# Mutations in a nanobody against human proteasome assembly chaperone 4

The surface of human proteasome assembly chaperone 4 covered by the modelled nanobody comprised β-strands, a neighbouring helix and adjoining loops, with charged and hydrophobic side chains interspersed. All structures and binding effects were predicted by computation, and none was measured.

Target sequence: MEGLVVAAGGDVSLHNFSARLWEQLVHFHVMRLTDSLFLWVGATPHLRNLAVAMCSRYDSIPVSTSLLGDTSDTTSTGLAQRLARKTNKQVFVSYNLQNTDSNFALLVENRIKEEMEAFPEKF

Starting nanobody sequence: DVQLVESGGGLVQPGGSLRLSCVASGFEFKKAQMGWVRQAPGKGLEWVSDITLGGNPFYADSVKGRFAISRDNAKNTLYLQMNRLKPEDTAVYYCARHSYYYDSSSDGGYYIAGQGTQVTVSS

In silico complex, binder last:
Amino acid sequence: MEGLVVAAGGDVSLHNFSARLWEQLVHFHVMRLTDSLFLWVGATPHLRNLAVAMCSRYDSIPVSTSLLGDTSDTTSTGLAQRLARKTNKQVFVSYNLQNTDSNFALLVENRIKEEMEAFPEKF
Amino acid sequence: DVQLVESGGGLVQPGGSLRLSCVASGFEFKKAQMGWVRQAPGKGLEWVSDITLGGNPFYADSVKGRFAISRDNAKNTLYLQMNRLKPEDTAVYYCARHSYYYDSSSDGGYYIAGQGTQVTVSS
């Protein structure tokens, strides 16, 4: 194969950043895959509250399901749904923060949206 | 090269006010989370305030209600309005850029490149 470089259109991309939200340092790990995103958000190295969402062709509300964690905690499913709608991708979310304040969860989501706007190629 | 140039410090009586400025260059200021840290004599660095790239401010409990962080992305400038100053606020104040990283092992942290600006609160 001379003279042609084929770029893999679905190469794995990692985008890792942190932000202080209130008194909490929050780490964000984004893995971009072909038509999918995996987002880990947390302060401790756990994989819990794992959910997935995806848009259907004919439904404006993404389908979501919890894969790991307490089903009464809807933080990961809600975030996955909203990000799937925004990106039109399949989105996995693992939310690993002890703070259960719904206002804090909104700050986390807003920080992700700020990053998407600043670095759209990473999502 | 990243440059962070702090100014606006000085000697002030308790209850007084100061406005700190930090002019930034060498990076995309509007895409960075920025903040202030301070160092009192003989002490370590203490987090004071952060502001996200979207303009959401956060404060340490010790300064909440008295200090106001802001940013002007058109001028690449970060501000800290300090009101009702106390002797305990005496420190060198540093402008800080929040670290970002491309690998999964990095912590969030602060990049400090300037000389800081001295704030002295005394009778």

Residues were numbered sequentially along each chain, not by an antibody scheme. The starting nanobody, which could not be placed reliably on the target, served as the first running best.

## Candidate 1: Q33I

Q33I was predicted to weaken binding. It replaced a polar amide with a branched hydrocarbon, but neither version had a dependable pose to explain the loss.

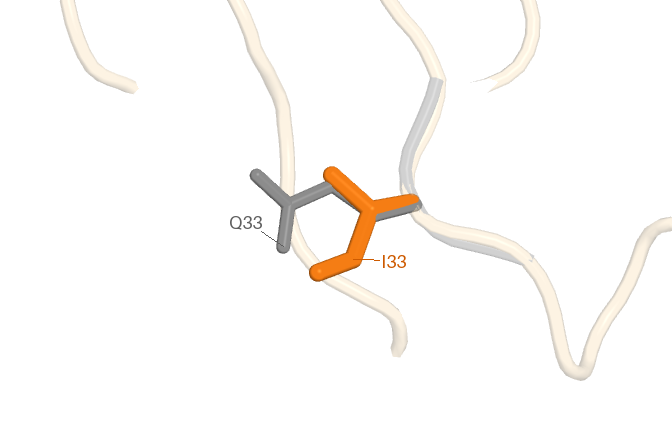
Q33I with the old binder laid onto the new pose, old side chain gray and new orange; target residues, blue in other close-ups, are too distant to be drawn. These views use one predicted model apiece and draw its polar contacts as dashes; the text follows the consensus of the predictions, so the two can differ.

## Candidate 2: L53Y, D103F

L53Y with D103F gave a predicted loss. Both added aromatic rings, and the binder's placement remained too uncertain to interpret.

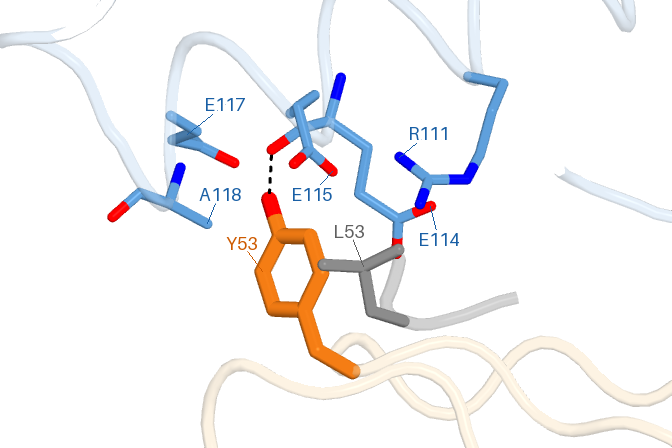
L53Y with target R111, E114, E115, E117 and A118.

## Candidate 3: F58Y

With F58Y, predicted affinity was lower. The mutation added only a hydroxyl, and no reliable contacts emerged.

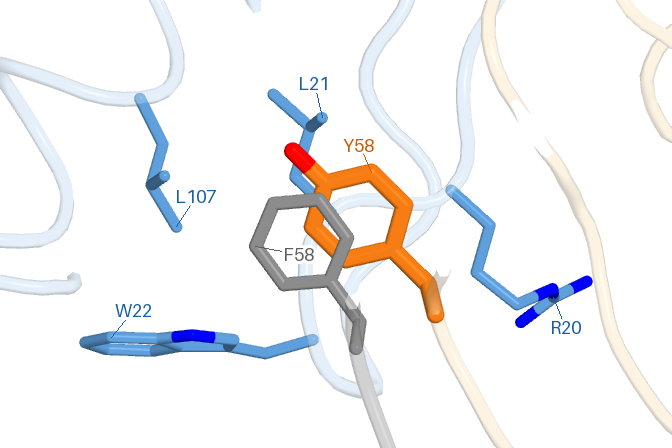
F58Y with target R20, L21, W22 and L107.

## Candidate 4: A32Y, G54R, F58Y

A32Y, G54R and F58Y together weakened the modelled interaction. Each enlarged its residue, but the pose stayed unresolved. The starting nanobody remained the running best.

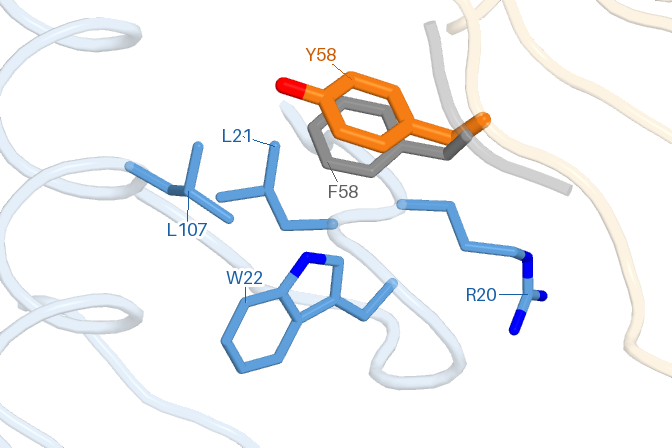
F58Y beside target R20, L21, W22 and L107.

## Candidate 5: F58Q, H98T, Y110E

F58Q, H98T and Y110E produced a large predicted gain and became the running best. A defined pose appeared, in which binder Q58 rested against target L107 and binder T98 formed a backbone-to-backbone hydrogen bond with target R20. Binder E110 had no persistent partner. Removing bulky rings may have let the nanobody settle against the strand, although this comparison did not separate the mutations.

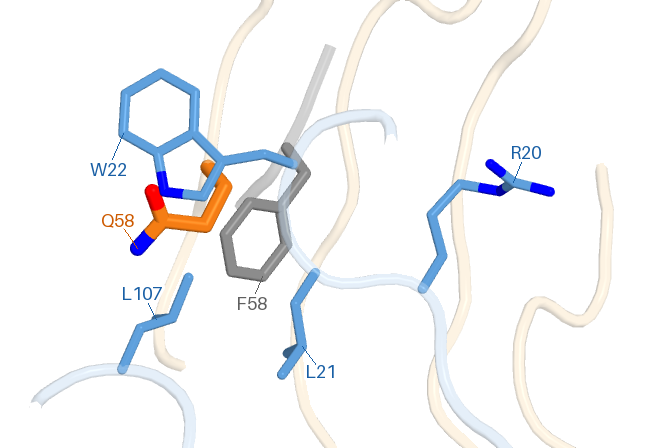
F58Q with target R20, L21, W22 and L107.

## Candidate 6: Y100S

Y100S lowered predicted affinity. Serine kept the backbone pairing with target S18 but exchanged the ring's packing there for a hydrogen bond. Despite new contacts from binder L53 and Q58, binder W47 lost target R20 and binder Y101 lost target E115. The ring may therefore have helped to position other parts of the interface.

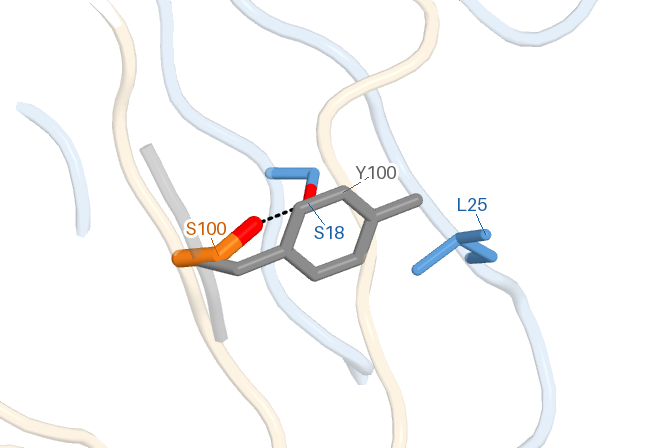
Y100S with target S18 and L25.

## Candidate 7: K31R, Q33E, Q58Y

K31R, Q33E and Q58Y were predicted to weaken binding greatly. Binder K31 had lain against target F119 and binder Q58 against target L107, while binder Q33 had hydrogen-bonded to the target's R20 backbone and R111. No reliable pose remained. Glutamate lacks glutamine's side-chain hydrogen-bond donor, a possible cause that was not isolated.

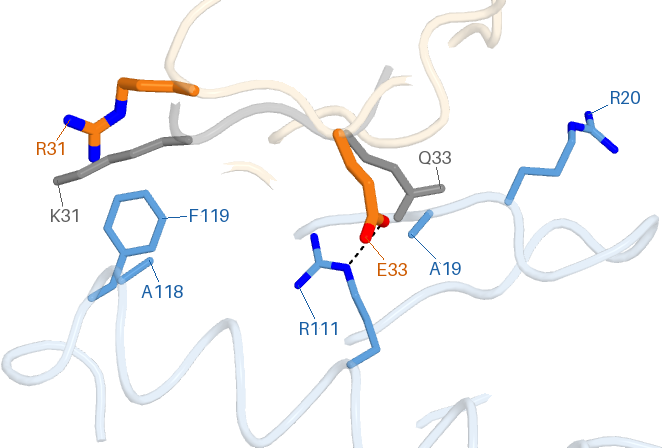
Q33E and K31R with target A19, R20, R111, A118 and F119.

## Candidate 8: Q58Y

Q58Y alone gave a slight predicted gain and replaced candidate 5 as the running best. Glutamine had reached only target L107, whereas tyrosine also covered R20, L21 and W22 and hydrogen-bonded to the R20 backbone. The ring plausibly suited this largely hydrophobic patch better than an amide, although it had not improved on phenylalanine in the starting nanobody.

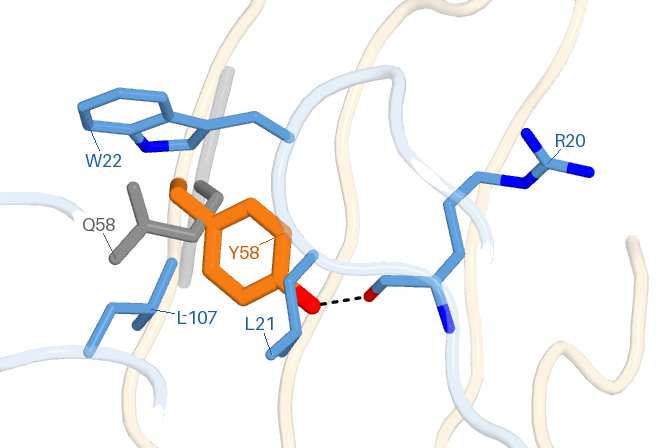
Q58Y with target R20, L21, W22 and L107.

## Candidate 9: Q33E, G54S, T98H

With Q33E, G54S and T98H, the modelled interaction became much weaker. Hydrogen bonds had linked binder Q33 to target R20 and R111, the binder G54 backbone to target E114, and the binder T98 backbone to target R20. The pose now became uncertain. Q33E, shared with candidate 7, was a likely but unproven contributor.

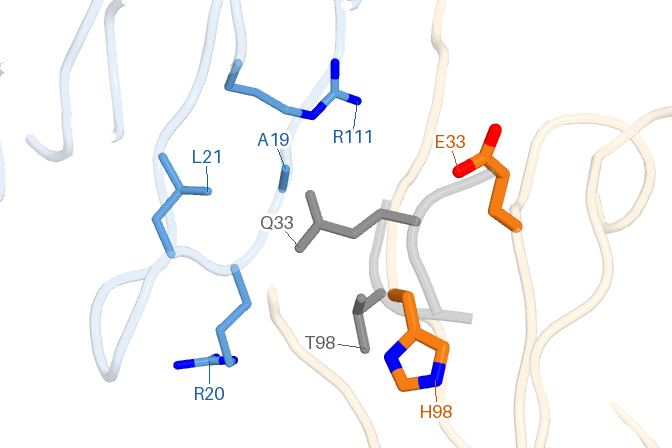
T98H and Q33E with target A19, R20, L21 and R111.

## Candidate 10: Y58M, Y102T

Predicted affinity was slightly higher with Y58M and Y102T, and both entered the running best. Methionine retained packing with target L21, W22 and L107 but gave up R20. Threonine kept the backbone bond to target N16, while shedding tyrosine's packing against N16, F17, S18 and H29 and its hydrogen bond to H27. These losses did not explain the gain, though flexible methionine may have fitted the hydrophobic patch well.

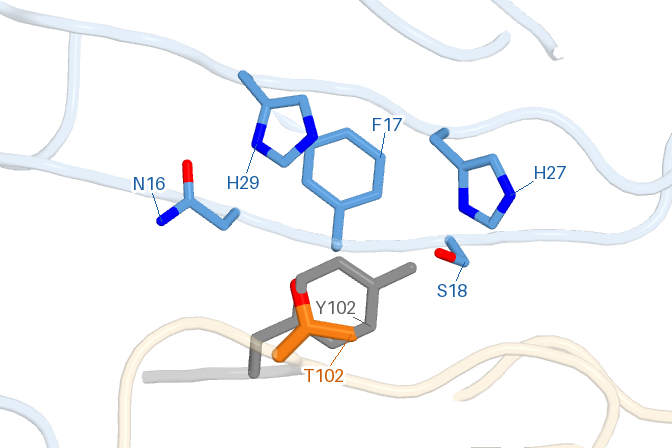
Y102T with target N16, F17, S18, H27 and H29.

## Candidate 11: T98H, T102Y, E110H

T98H, T102Y and E110H left predicted affinity essentially unchanged and were not retained. Binder H98 kept the backbone bond to target R20 and added packing, and binder Y102 regained its broad strand contacts. Binder E110's salt bridge to R20 disappeared, so gains and losses may have cancelled. Histidine at 98 was evidently compatible with a defined pose.

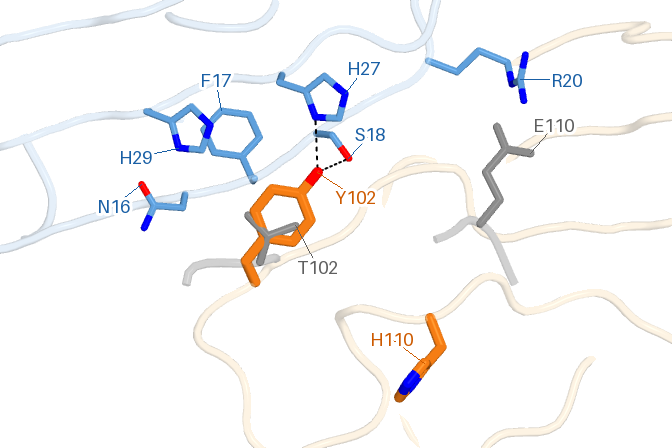
T102Y and E110H with target N16, F17, S18, R20, H27 and H29.

## Candidate 12: Q33T, T102S, D103Y

Q33T, T102S and D103Y caused a large predicted loss, and the binder could no longer be placed reliably. Binder T102 had bonded through its backbone, and binder D103 had only grazed target L14, H15 and N16. Threonine at 33 may have been too short to bridge target R20 and R111, but the other mutations could also have contributed.

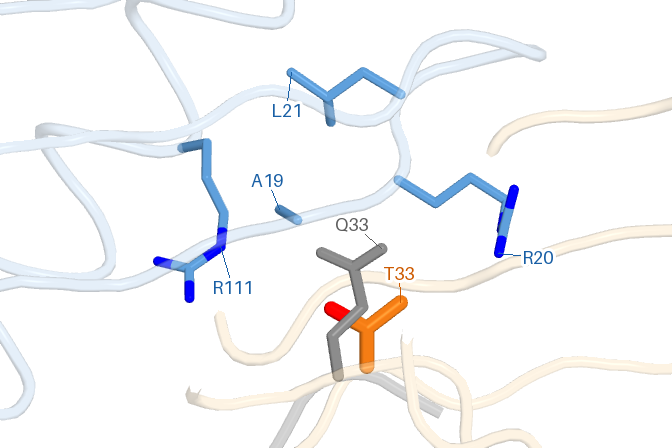
Q33T with target A19, R20, L21 and R111.

## Candidate 13: S99Y, Y101H, D103F

S99Y, Y101H and D103F were predicted to weaken binding. Tyrosine at 99 traded target A19 for F17, R111, E115 and F119, while histidine at 101 kept H15 and F119 but lost F17 and E115. Phenylalanine at 103 engaged target L14 and N16. The backbone bonds of binder T98 and Y100 vanished, as did the E110 salt bridge, suggesting that new packing could not compensate for disrupted strand pairing.

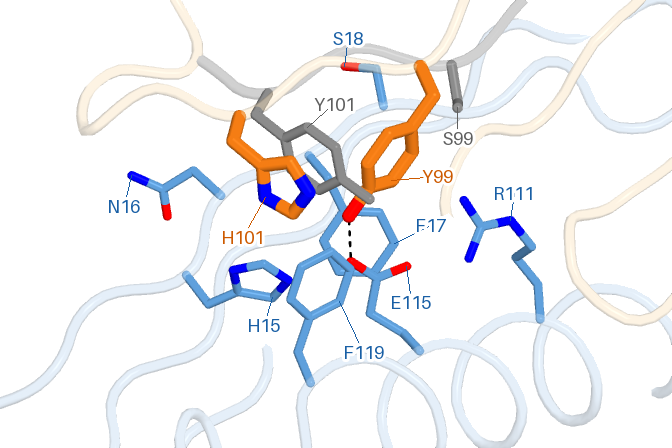
Y101H and S99Y with target residues including H15, F17, R111, E115 and F119.

## Candidate 14: D50Q

D50Q alone made predicted affinity far lower. Aspartate had only brushed target R20, yet glutamine left no dependable pose. So marginal a contact did not explain the loss, although negative charge near the arginine, or a shorter side chain, may have mattered.

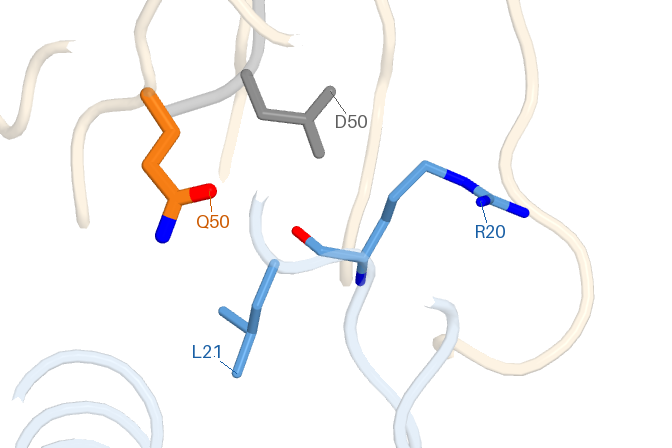
D50Q with target R20 and L21.

## Candidate 15: M58Y, T102Y, E110Y

M58Y, T102Y and E110Y weakened the modelled interaction. Binder Y58 and Y102 recovered their earlier contacts, but Y110 merely skimmed target S18 and H27, and the salt bridge to R20 was lost. Only E110Y separated this sequence from candidate 8, which had trailed the running best just slightly, so glutamate appeared preferable to tyrosine there.

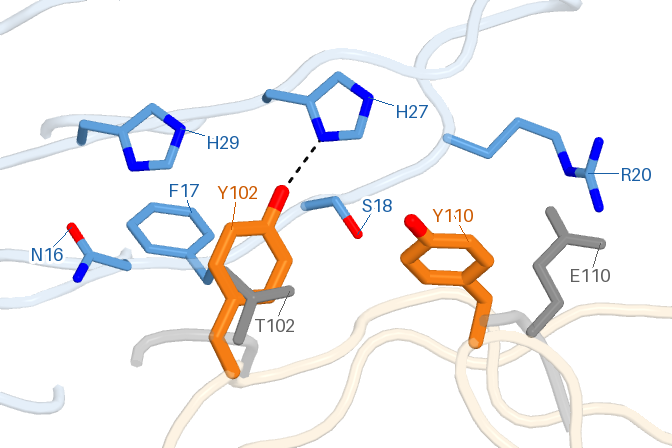
T102Y and E110Y with target N16, F17, S18, R20, H27 and H29.

## Candidate 16: G54S, M58Y

G54S with M58Y resulted in a predicted loss. Serine hydrogen-bonded to and packed against target E114, which glycine had scarcely reached, while tyrosine kept target W22 and L107 but lost L21. Binder L53 left target R111, and binder Y101 lost its packing with target F17 and hydrogen bond to E115. Closer contact at E114 may have come at the expense of the wider fit.

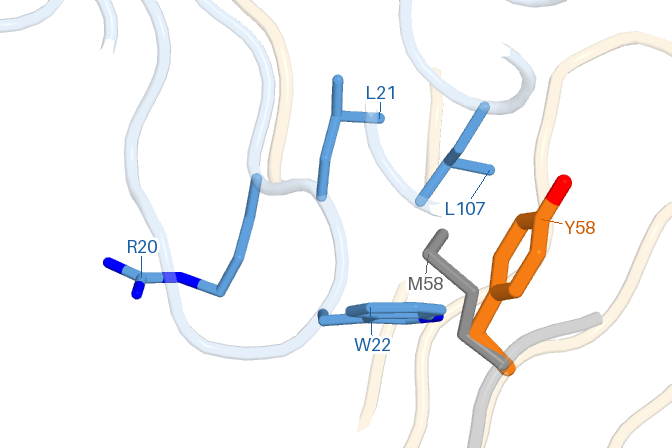
M58Y with target R20, L21, W22 and L107.

## Candidate 17: G54N, T102L, S104T

G54N, T102L and S104T made no appreciable difference to predicted binding and were not kept. Asparagine hydrogen-bonded to target E114 and E117, leucine preserved the backbone bond to target N16 and added packing, and binder position 104 remained unengaged. Losing the binder's L53 packing and E110 salt bridge may have offset these additions.

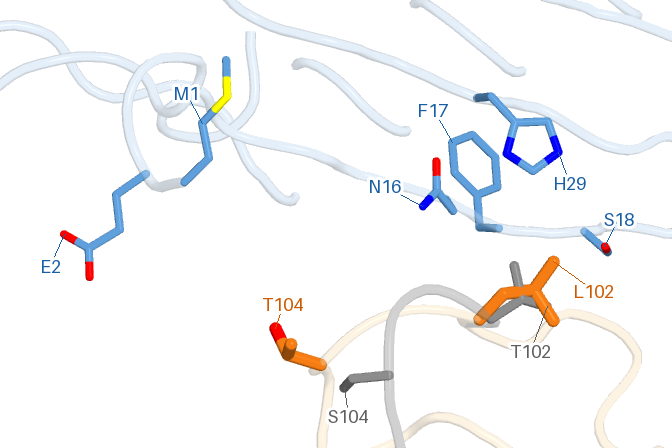
T102L and S104T with target M1, E2, N16, F17, S18 and H29.

## Final design: F58M, H98T, Y102T, Y110E

Candidate 10 was the best overall, with a large predicted gain over the start and an interface modelled with moderate confidence.

Final nanobody sequence: DVQLVESGGGLVQPGGSLRLSCVASGFEFKKAQMGWVRQAPGKGLEWVSDITLGGNPMYADSVKGRFAISRDNAKNTLYLQMNRLKPEDTAVYYCARTSYYTDSSSDGGEYIAGQGTQVTVSS

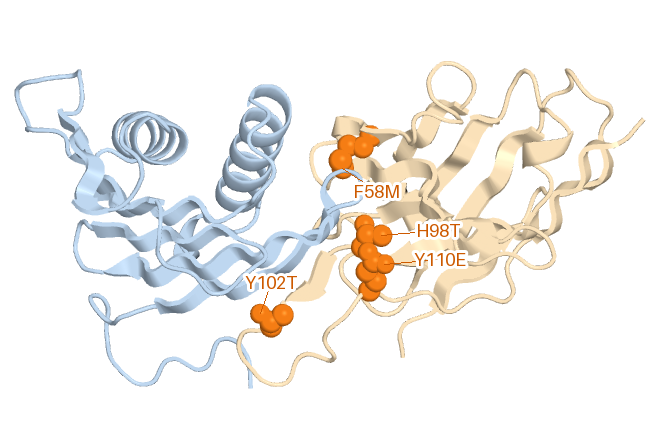
The final complex, with the target pale blue, the binder pale orange and side chains differing from the start as orange spheres.

The predictions favored a binder whose backbone at 98, 100 and 102 paired with target R20, S18 and N16. Side chains at 98 and 102 could vary, whereas tyrosine outperformed serine at 100. Small S99 and aromatic Y101 completed this segment, with Y101 reaching the target helix at E115.

Around that pairing, the models favored glutamine at binder position 33 to bridge target R20 and R111, aspartate at 50, and methionine or tyrosine at 58 against target L21, W22 and L107. Binder E110 supplied a salt bridge to target R20, and binder T52, L53 and N56 engaged the helix around target E114.

The changes to avoid, by these predictions, were D50Q, Y100S, tyrosine at 110 and probably replacement of binder Q33, which was never isolated in a defined pose. Added side-chain contacts brought no predicted gain when the strand pairing or the R20 salt bridge was lost with them.